A tryptophan at the end of a glutamate-rich helix is the landmark of this site on the target, a tissue inhibitor of metalloproteinase from Bacteroidota. The binder is a nanobody. All structures and outcomes here are computed rather than measured.

Target sequence: MKTTITTLILLLTISIKSLACECPEYELKELDNESYEWSDLVVIGNVIKTGTNYQIEVTETLKGKIETEIIYGTITTEDGVFDGSSFFPDNKGEYLFYLKRTMKNEKAFYLYSQCLGTRPLNLESYPIPLRTDKSKPELIAETESWIDELRKRKK

Starting nanobody: QVQLVESGGGLVQAGGSLRLSCAASGFTYPIFSMRWYRQAPGKEREWVAAIYVSGGSTYYADSVKGRFTISRDNAKNTVYLQMNSLKPEDTAVYYCNVLTFITEVRPYAYWGQGTQVTVSA

Here is the predicted structure of the unmutated complex.
Amino acid sequence: MKTTITTLILLLTISIKSLACECPEYELKELDNESYEWSDLVVIGNVIKTGTNYQIEVTETLKGKIETEIIYGTITTEDGVFDGSSFFPDNKGEYLFYLKRTMKNEKAFYLYSQCLGTRPLNLESYPIPLRTDKSKPELIAETESWIDELRKRKK
Amino acid sequence: QVQLVESGGGLVQAGGSLRLSCAASGFTYPIFSMRWYRQAPGKEREWVAAIYVSGGSTYYADSVKGRFTISRDNAKNTVYLQMNSLKPEDTAVYYCNVLTFITEVRPYAYWGQGTQVTVSA
């Protein structure tokens, strides 16, 4: 009994780590292009509630449209199915968010992928959350340049 | 079963042109993007170009902008890389890559076997 339960827990843990570790590898520019194309909504936003039911106070919309300044995060799809690549912020503060819209009971919720480019903008205070060869100063500079490019794309 | 079949590589003199093709088949999930990478001897593999199925947006690495054009045949799930004004520095094995989302949020990429492009001075 205990041996069987321990084996199942280990297998689940390995499966979860394997899924997280099997994201495609991207160059930073490629990652941001992919994330932009995937997204329904790209925003600069302030995380005001963390965790799996996170909330974002949107400060700037770079792609898409919102009806309210506060939007609601989730880690499950429209059918309520947990997606192991869905993620959530651990820290309050300002982020670049790449979001996919999903509907739950006629209410809009937003998902982001841990395999894509969503990241805190205060990168000096956090570990680099991306698989990248860039140093922190390079990542900060390239993120600022990318945001400026997205501002130009916004019509 | 997923298959990526690359063709069009070869030897060409500097200033010349080549057109690479990659035919994709056997996908269960919709194709999201089709991409080209390259790896020169002794160097890390690098991204070259991408095309997105929805909307047809194209993106290029700075080193190839203005010389290379990525395109696709919507009817055949075939991606092309038109390479013009080729330089010796473009010598590499070129890889087709096709990306799909196997869930709403999980990207998964498939790689071709590669095709050699050699640009002589």
């Amino acid at each position: 009994m205990k041996t069987t339960i321990t084996t199942l827990i280990l297998l689940l843990t390995i499966s979860i780590k394997s899924l997280a570790c099997e994201c495609p590898e991207y160059e930073l520019k490629e990652l941001d292009n992919e994330s932009y194309e995937w997204s329904d909504l790209v925003v600069i936003g302030n995380v005001i509630k963390t965790g799996t039911n996170y909330q974002i106070e949107v400060t700037e919309t770079l792609k898409g449209k919102i009806e309210t300044e506060i939007i609601y995060g989730t880690i499950t799809t429209e059918d309520g199915v947990f997606d192991g690549s869905s993620f959530f912020p651990d820290n309050k503060g300002e982020y670049l968010f790449y979001l996919k819209r999903t509907m739950k009971n006629e209410k809009a919720f937003y998902l982001y992928s841990q395999c894509l480019g969503t990241r805190p903008l205060n990168l000096e205070s956090y570990p680099i959350p991306l698989r990248t060869d860039k140093s922190k100063p390079e990542l900060i500079a390239e993120t600022e340049s990318w945001i400026d490019e997205l501002r130009k794309r916004k019509k | 079963q997923v298959q990526l079949v690359e063709s069009g590589g070869g030897l060409v003199q500097a200033g010349g042109s080549l057109r690479l093709s990659c035919a994709a088949s056997g996908f269960t999930y919709p194709i999201f993007s089709m991409r080209w990478y390259r790896q020169a001897p002794g160097k890390e593999r690098e991204w070259v170009a991408a095309i997105y199925v929805s909307g047809g947006s194209t993106y290029y690495a700075d080193s190839v902008k203005g010389r290379f054009t990525i395109s696709r045949d919507n009817a055949k799930n075939t991606v092309y890389l038109q390479m013009n004004s080729l330089k010796p520095e473009d010598t590499a094995v070129y890889y087709c890559n096709v990306l799909t989302f196997i869930t709403e949020v999980r990207p998964y990429a498939y790689w071709g076997q590669g095709t050699q492009v050699t640009v002589s001075a």

Numbering runs sequentially along each chain, not by an antibody scheme. The nanobody's CDR1 and CDR2 loops and nearby framework meet the target helix carrying Glu30, Glu34, Glu37 and Trp38, while CDR3 spans the target's Trp38, Asp83 and Pro24. Each variant is built from and compared with the working design, the best so far.

What does E104W do in CDR3? The predicted effect is neutral, so the change is not kept. Tryptophan preserves the backbone hydrogen bond to the target's Trp38 and the contacts with its Thr77 and Lys100. It also reaches target Thr102 and Leu111, but the binder's Val105 loses touch with Trp38 and Leu111, so gains and losses may cancel.

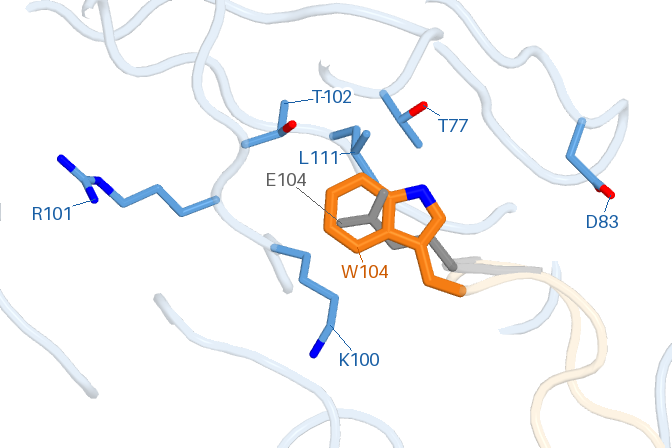
E104W near target Thr77, Lys100, Thr102 and Leu111, with the old side chain gray, the new one orange and target residues blue. Only one of the repeated predictions is pictured each time, with dashes for its possible hydrogen bonds; the text counts only contacts that most of the models share.

How does S33Y, in CDR1, fare? It underperforms badly in silico. The binder's Ser33 only grazes the target's Glu34, and with tyrosine there the nanobody cannot be placed reliably. There is probably too little room beside the helix for an aromatic ring.

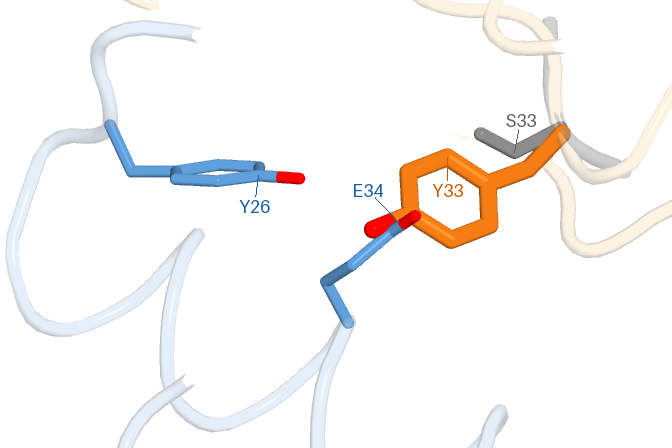
S33Y overlaid on the earlier pose, beside target Tyr26 and Glu34.

What follows from L99Y/P107I, both in CDR3? The pair is expected to reduce affinity sharply. In the working design, Leu99 rests against the target's Tyr26 and Glu34, and Pro107 against its Pro24 and Cys115. The variant has no dependable bound structure. Tyrosine may crowd its neighbors, or losing proline may loosen the loop.

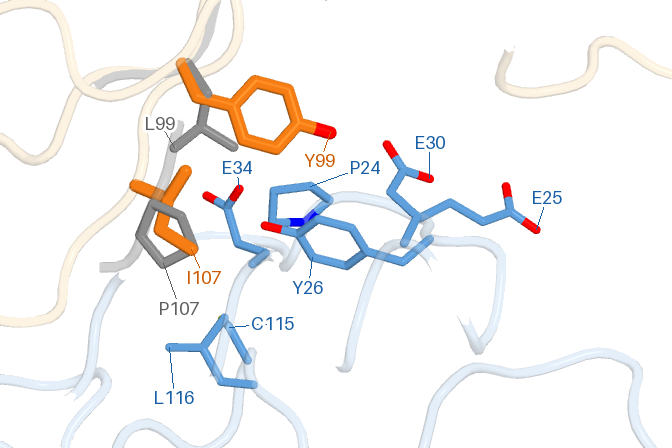
L99Y/P107I among target Pro24, Tyr26, Glu34 and Cys115.

And if CDR3 carries L99D/R106Y instead? This variant is far inferior by the score. It replaces both the leucine lying against target Tyr26 and Glu34 and the arginine hydrogen-bonded to target Ser85, and its own contacts are uncertain. Aspartate could repel Glu34, though the new tyrosine may share the blame.

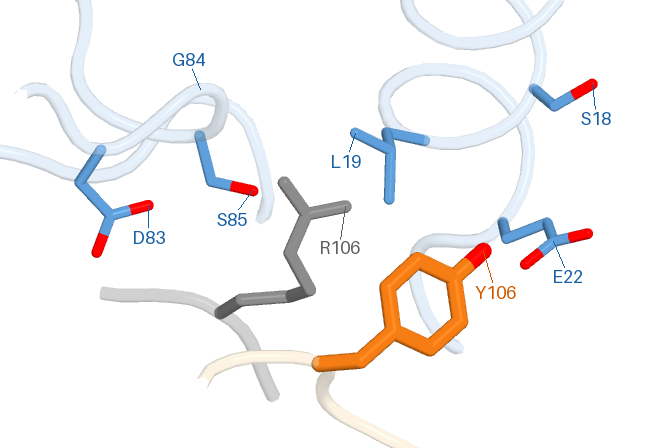
R106Y overlaid on the earlier pose, near target Glu22, Asp83 and Ser85.

Where does V105L/P107W, also in CDR3, leave the nanobody? It is expected to be a much weaker binder. The binder's Val105 nestles among the target's Trp38, Asp83, Ser85, Ser86, Leu111 and Ser113, while Pro107 meets target Pro24 and Cys115. No convincing complex emerges with the larger side chains, suggesting that one or both overfill their space.

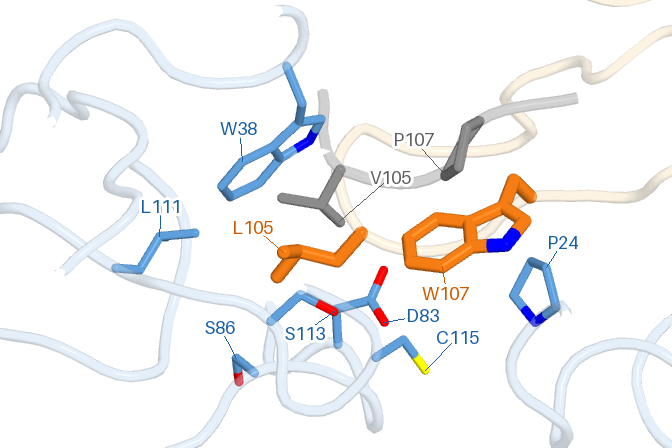
V105L/P107W with target Pro24, Trp38, Asp83, Ser113 and Cys115.

What is the effect of Y52K in CDR2? The predicted effect is strongly negative. The binder's Tyr52 lies across target Glu34 and Glu37, hydrogen-bonding to both the side chain and backbone of Glu34. Lysine might seem a natural partner for these acids, yet it leaves the binding mode unresolved. Charge apparently cannot replace a flat ring with a well-placed hydroxyl.

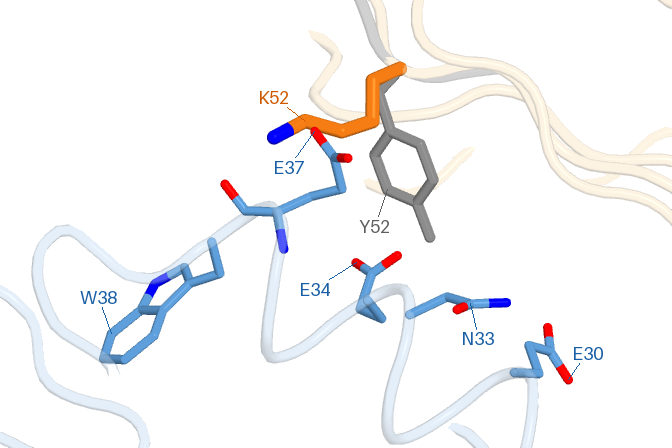
Y52K overlaid on the earlier pose, facing target Glu34, Glu37 and Trp38.

How does Y52S/F101L, spanning CDR2 and CDR3, compare? It underperforms by a wide margin in silico. Serine keeps a hydroxyl but lacks tyrosine's reach toward target Glu34, while leucine replaces the ring that Phe101 sets against target Trp38 and Leu116. The new contacts cannot be established, and either lost ring could be responsible.

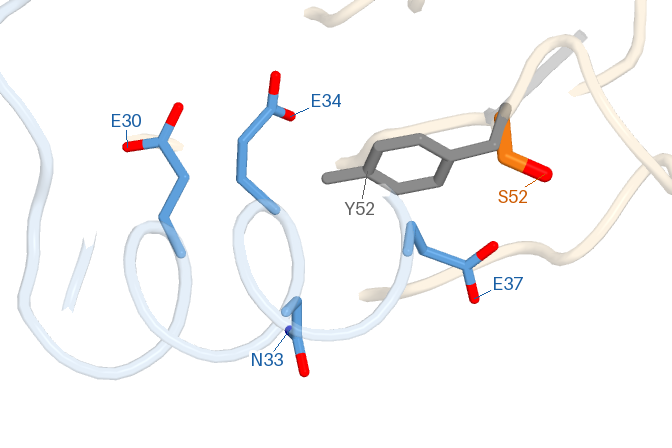
Y52S overlaid on the earlier pose, near target Asn33, Glu34 and Glu37.

What happens with V105T/A109D in CDR3? The pair is expected to enhance affinity, and this variant becomes the working design. Threonine, close to valine in shape, keeps the same neighbors and the backbone hydrogen bond to target Ser113. It adds hydrogen bonds to the target's Asp83 and to the backbone of its Ser85 and Ser86.

The binder's Asp109 touches target Pro24 as alanine did, and its Arg106 gains a salt bridge to target Glu22. A hydroxyl satisfying a polar pocket is a plausible explanation, but neither change is tested alone.

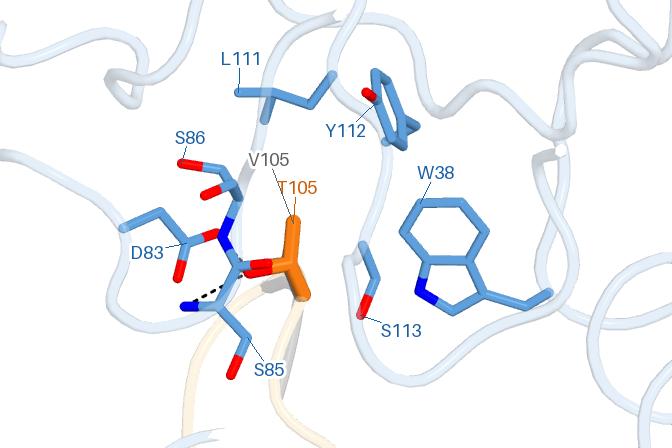
V105T surrounded by target Trp38, Asp83, Ser85, Ser86 and Ser113.

From there, what does T105V/R106N do in the same loop? It is inferior by the score. Valine fills the same pocket but gives up threonine's extra hydrogen bonds. Asparagine forms a hydrogen bond to target Ser85 but loses the salt bridge to target Glu22. Either loss could matter.

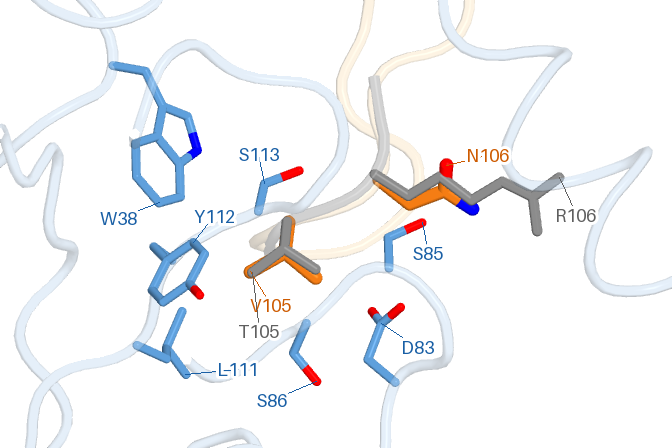
T105V/R106N with target Trp38, Asp83, Ser85 and Ser86.

How does CDR2 respond to Y52H? The change is expected to reduce affinity greatly. In the working design, Tyr52 covers target Glu34 and Glu37 and hydrogen-bonds to the Glu34 backbone, whereas histidine yields no trustworthy arrangement. A smaller polar ring seems insufficient, which fits a need for tyrosine's length and surface.

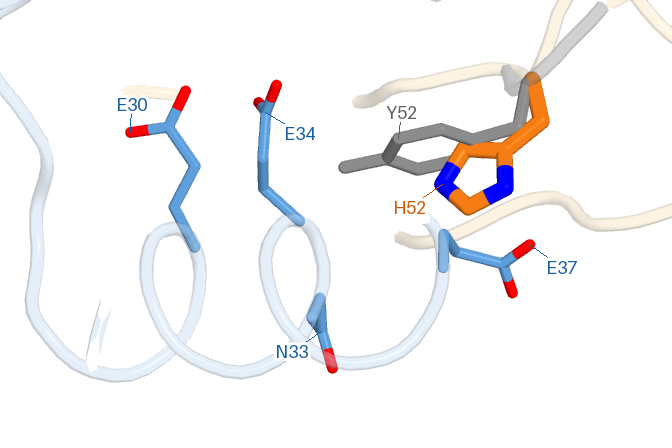
Y52H overlaid on the earlier pose, beside target Glu34 and Glu37.

What about R35Y/Y59H, in CDR1 and CDR2? The predicted effect is heavily negative. The binder's Arg35 forms a salt bridge with target Glu30, and its Tyr59 leans on target Asn33, Glu37 and Arg153 while hydrogen-bonding to Glu37. Where the variant sits is unclear. Removing a charge from beside the acidic helix and shrinking the ring could both contribute.

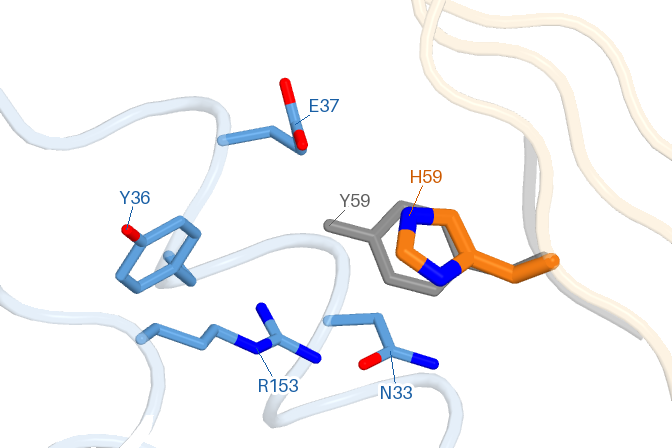
Y59H overlaid on the earlier pose, near target Asn33, Glu37 and Arg153.

What does R106N do by itself in CDR3? It underperforms in silico. Asparagine stays against target Ser85 and hydrogen-bonds to it, but this short, neutral side chain cannot form arginine's salt bridge with target Glu22. The ion pair therefore appears useful, and the earlier T105V/R106N result need not reflect the loss of threonine.

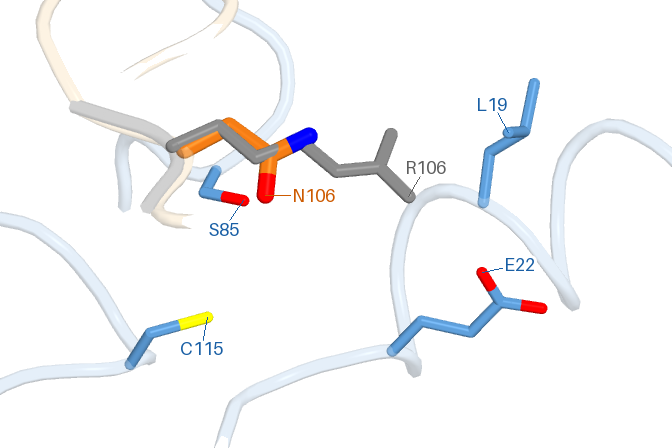
R106N near target Glu22 and Ser85.

How does Y59K in CDR2 turn out? The variant is expected to be a far weaker binder. It removes the ring lying against target Asn33, Glu37 and Arg153, and no reliable placement is found. Lysine could in principle pair with Glu37, but it offers less flat surface and may be repelled by Arg153.

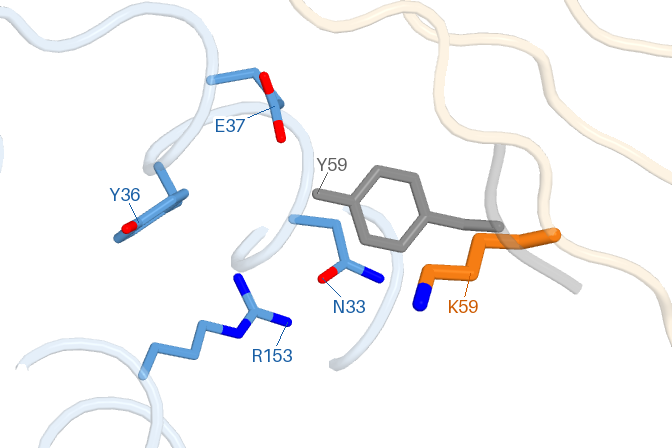
Y59K with target Asn33, Tyr36, Glu37 and Arg153.

What comes of F32Y/L99R, in CDR1 and CDR3? It is greatly inferior by the score. The binder's Phe32 touches target Glu34, Glu37 and Trp38, and tyrosine trades the Glu37 packing for hydrogen bonds to the backbone of Glu37 and Trp38. Where leucine simply rests on target Tyr26 and Glu34, arginine hydrogen-bonds to the first, forms a salt bridge with the second and reaches target Pro24.

These contacts look favorable and do not explain the result. One possibility is that burying polar groups costs more than the new bonds repay.

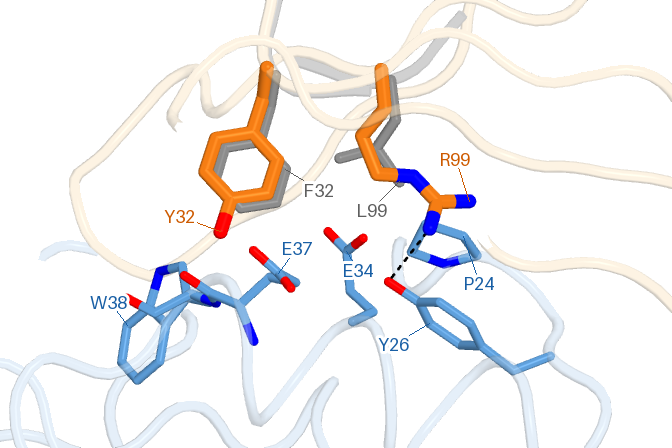
F32Y/L99R among target Pro24, Tyr26, Glu34, Glu37 and Trp38.

What is the effect of T100V in CDR3? It outperforms the working design in silico and takes its place. Neither threonine nor valine makes a lasting contact with the target here, so the interface offers no direct explanation. Valine may help the loop hold its bound shape.

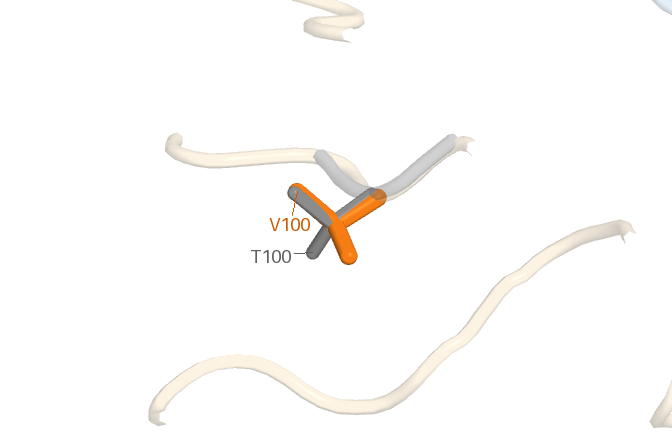
T100V, with no target residue close enough to be drawn.

How does Y59W fare in CDR2? It is expected to reduce affinity. Tryptophan keeps the contacts with target Asn33 and Arg153 and the hydrogen bond to target Glu37, and it reaches target Trp146. However, it loses tyrosine's packing against Glu37 and the hydrogen bond that tyrosine now makes to Arg153. The penalty is milder than with lysine, suggesting that a large ring does part of the job.

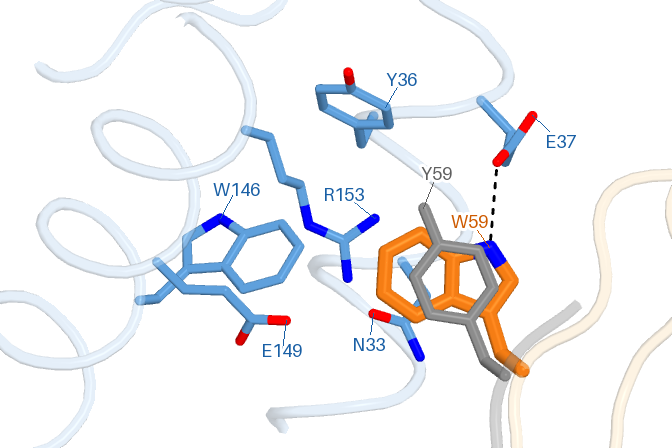
Y59W beside target Asn33, Glu37, Trp146 and Arg153.

What does T105V/R106K do in CDR3? The predicted effect is negative. Valine touches target Trp38 but loses the hydrogen bonds to target Asp83 and Ser86. Lysine remains against target Ser85 without bridging to target Glu22, perhaps because it is shorter than arginine. Nearby, the binder's Thr103 gains contact with Asp83, but its Glu104 loses a backbone hydrogen bond to that residue and its Phe101 parts from target Leu116. The two changes' shares cannot be separated.

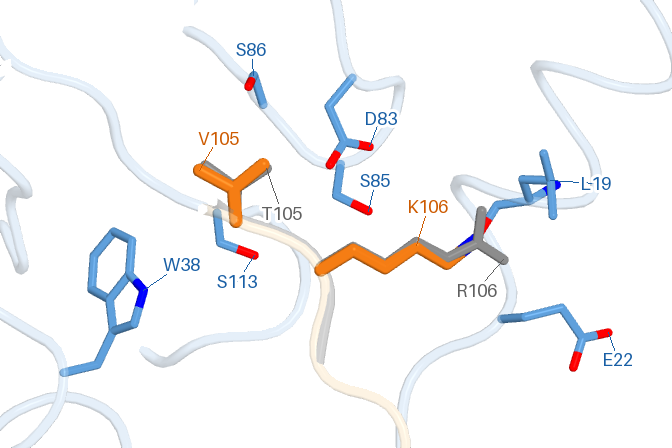
T105V/R106K with target Glu22, Trp38, Asp83, Ser85 and Ser86.

The best design overall carries T100V/V105T/A109D and is expected to be a much stronger binder than the starting nanobody.

Final sequence: QVQLVESGGGLVQAGGSLRLSCAASGFTYPIFSMRWYRQAPGKEREWVAAIYVSGGSTYYADSVKGRFTISRDNAKNTVYLQMNSLKPEDTAVYYCNVLVFITETRPYDYWGQGTQVTVSA

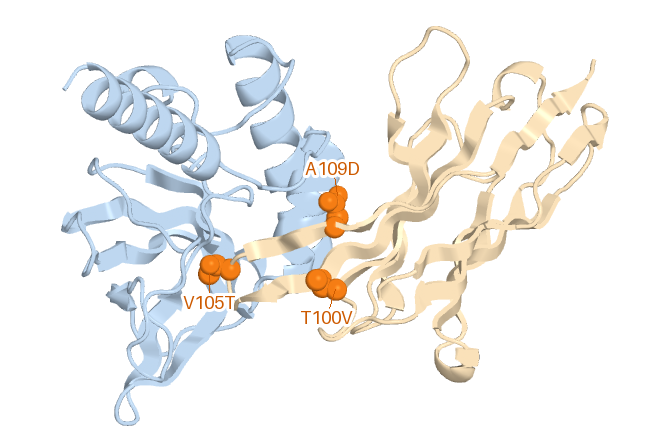
The whole final complex, with the target pale blue, the binder pale orange and the side chains that differ from the start as orange spheres.

Along the target's acidic helix, the predictions favor tyrosines at binder positions 52 and 59, combining ring packing with hydrogen bonds to target Glu34, Glu37 and Arg153. The best design also keeps Arg35 paired with target Glu30 and Glu34, Phe32 and Phe101 against target Trp38, and Leu99 and Pro107 against target Pro24, although these binder residues are only ever changed in pairs.

Elsewhere in CDR3, the predictions favor arginine at 106 to reach target Glu22, valine at 100, and a small hydrogen-bonding threonine at 105 beside target Asp83, in combination with aspartate at 109. Position 104 bonds through its backbone and tolerates tryptophan. They argue against replacing either tyrosine with lysine or a smaller residue, adding bulk at 33 and shortening 106. More tentatively, they disfavor enlarging 105 and 107 or putting a charge at 99.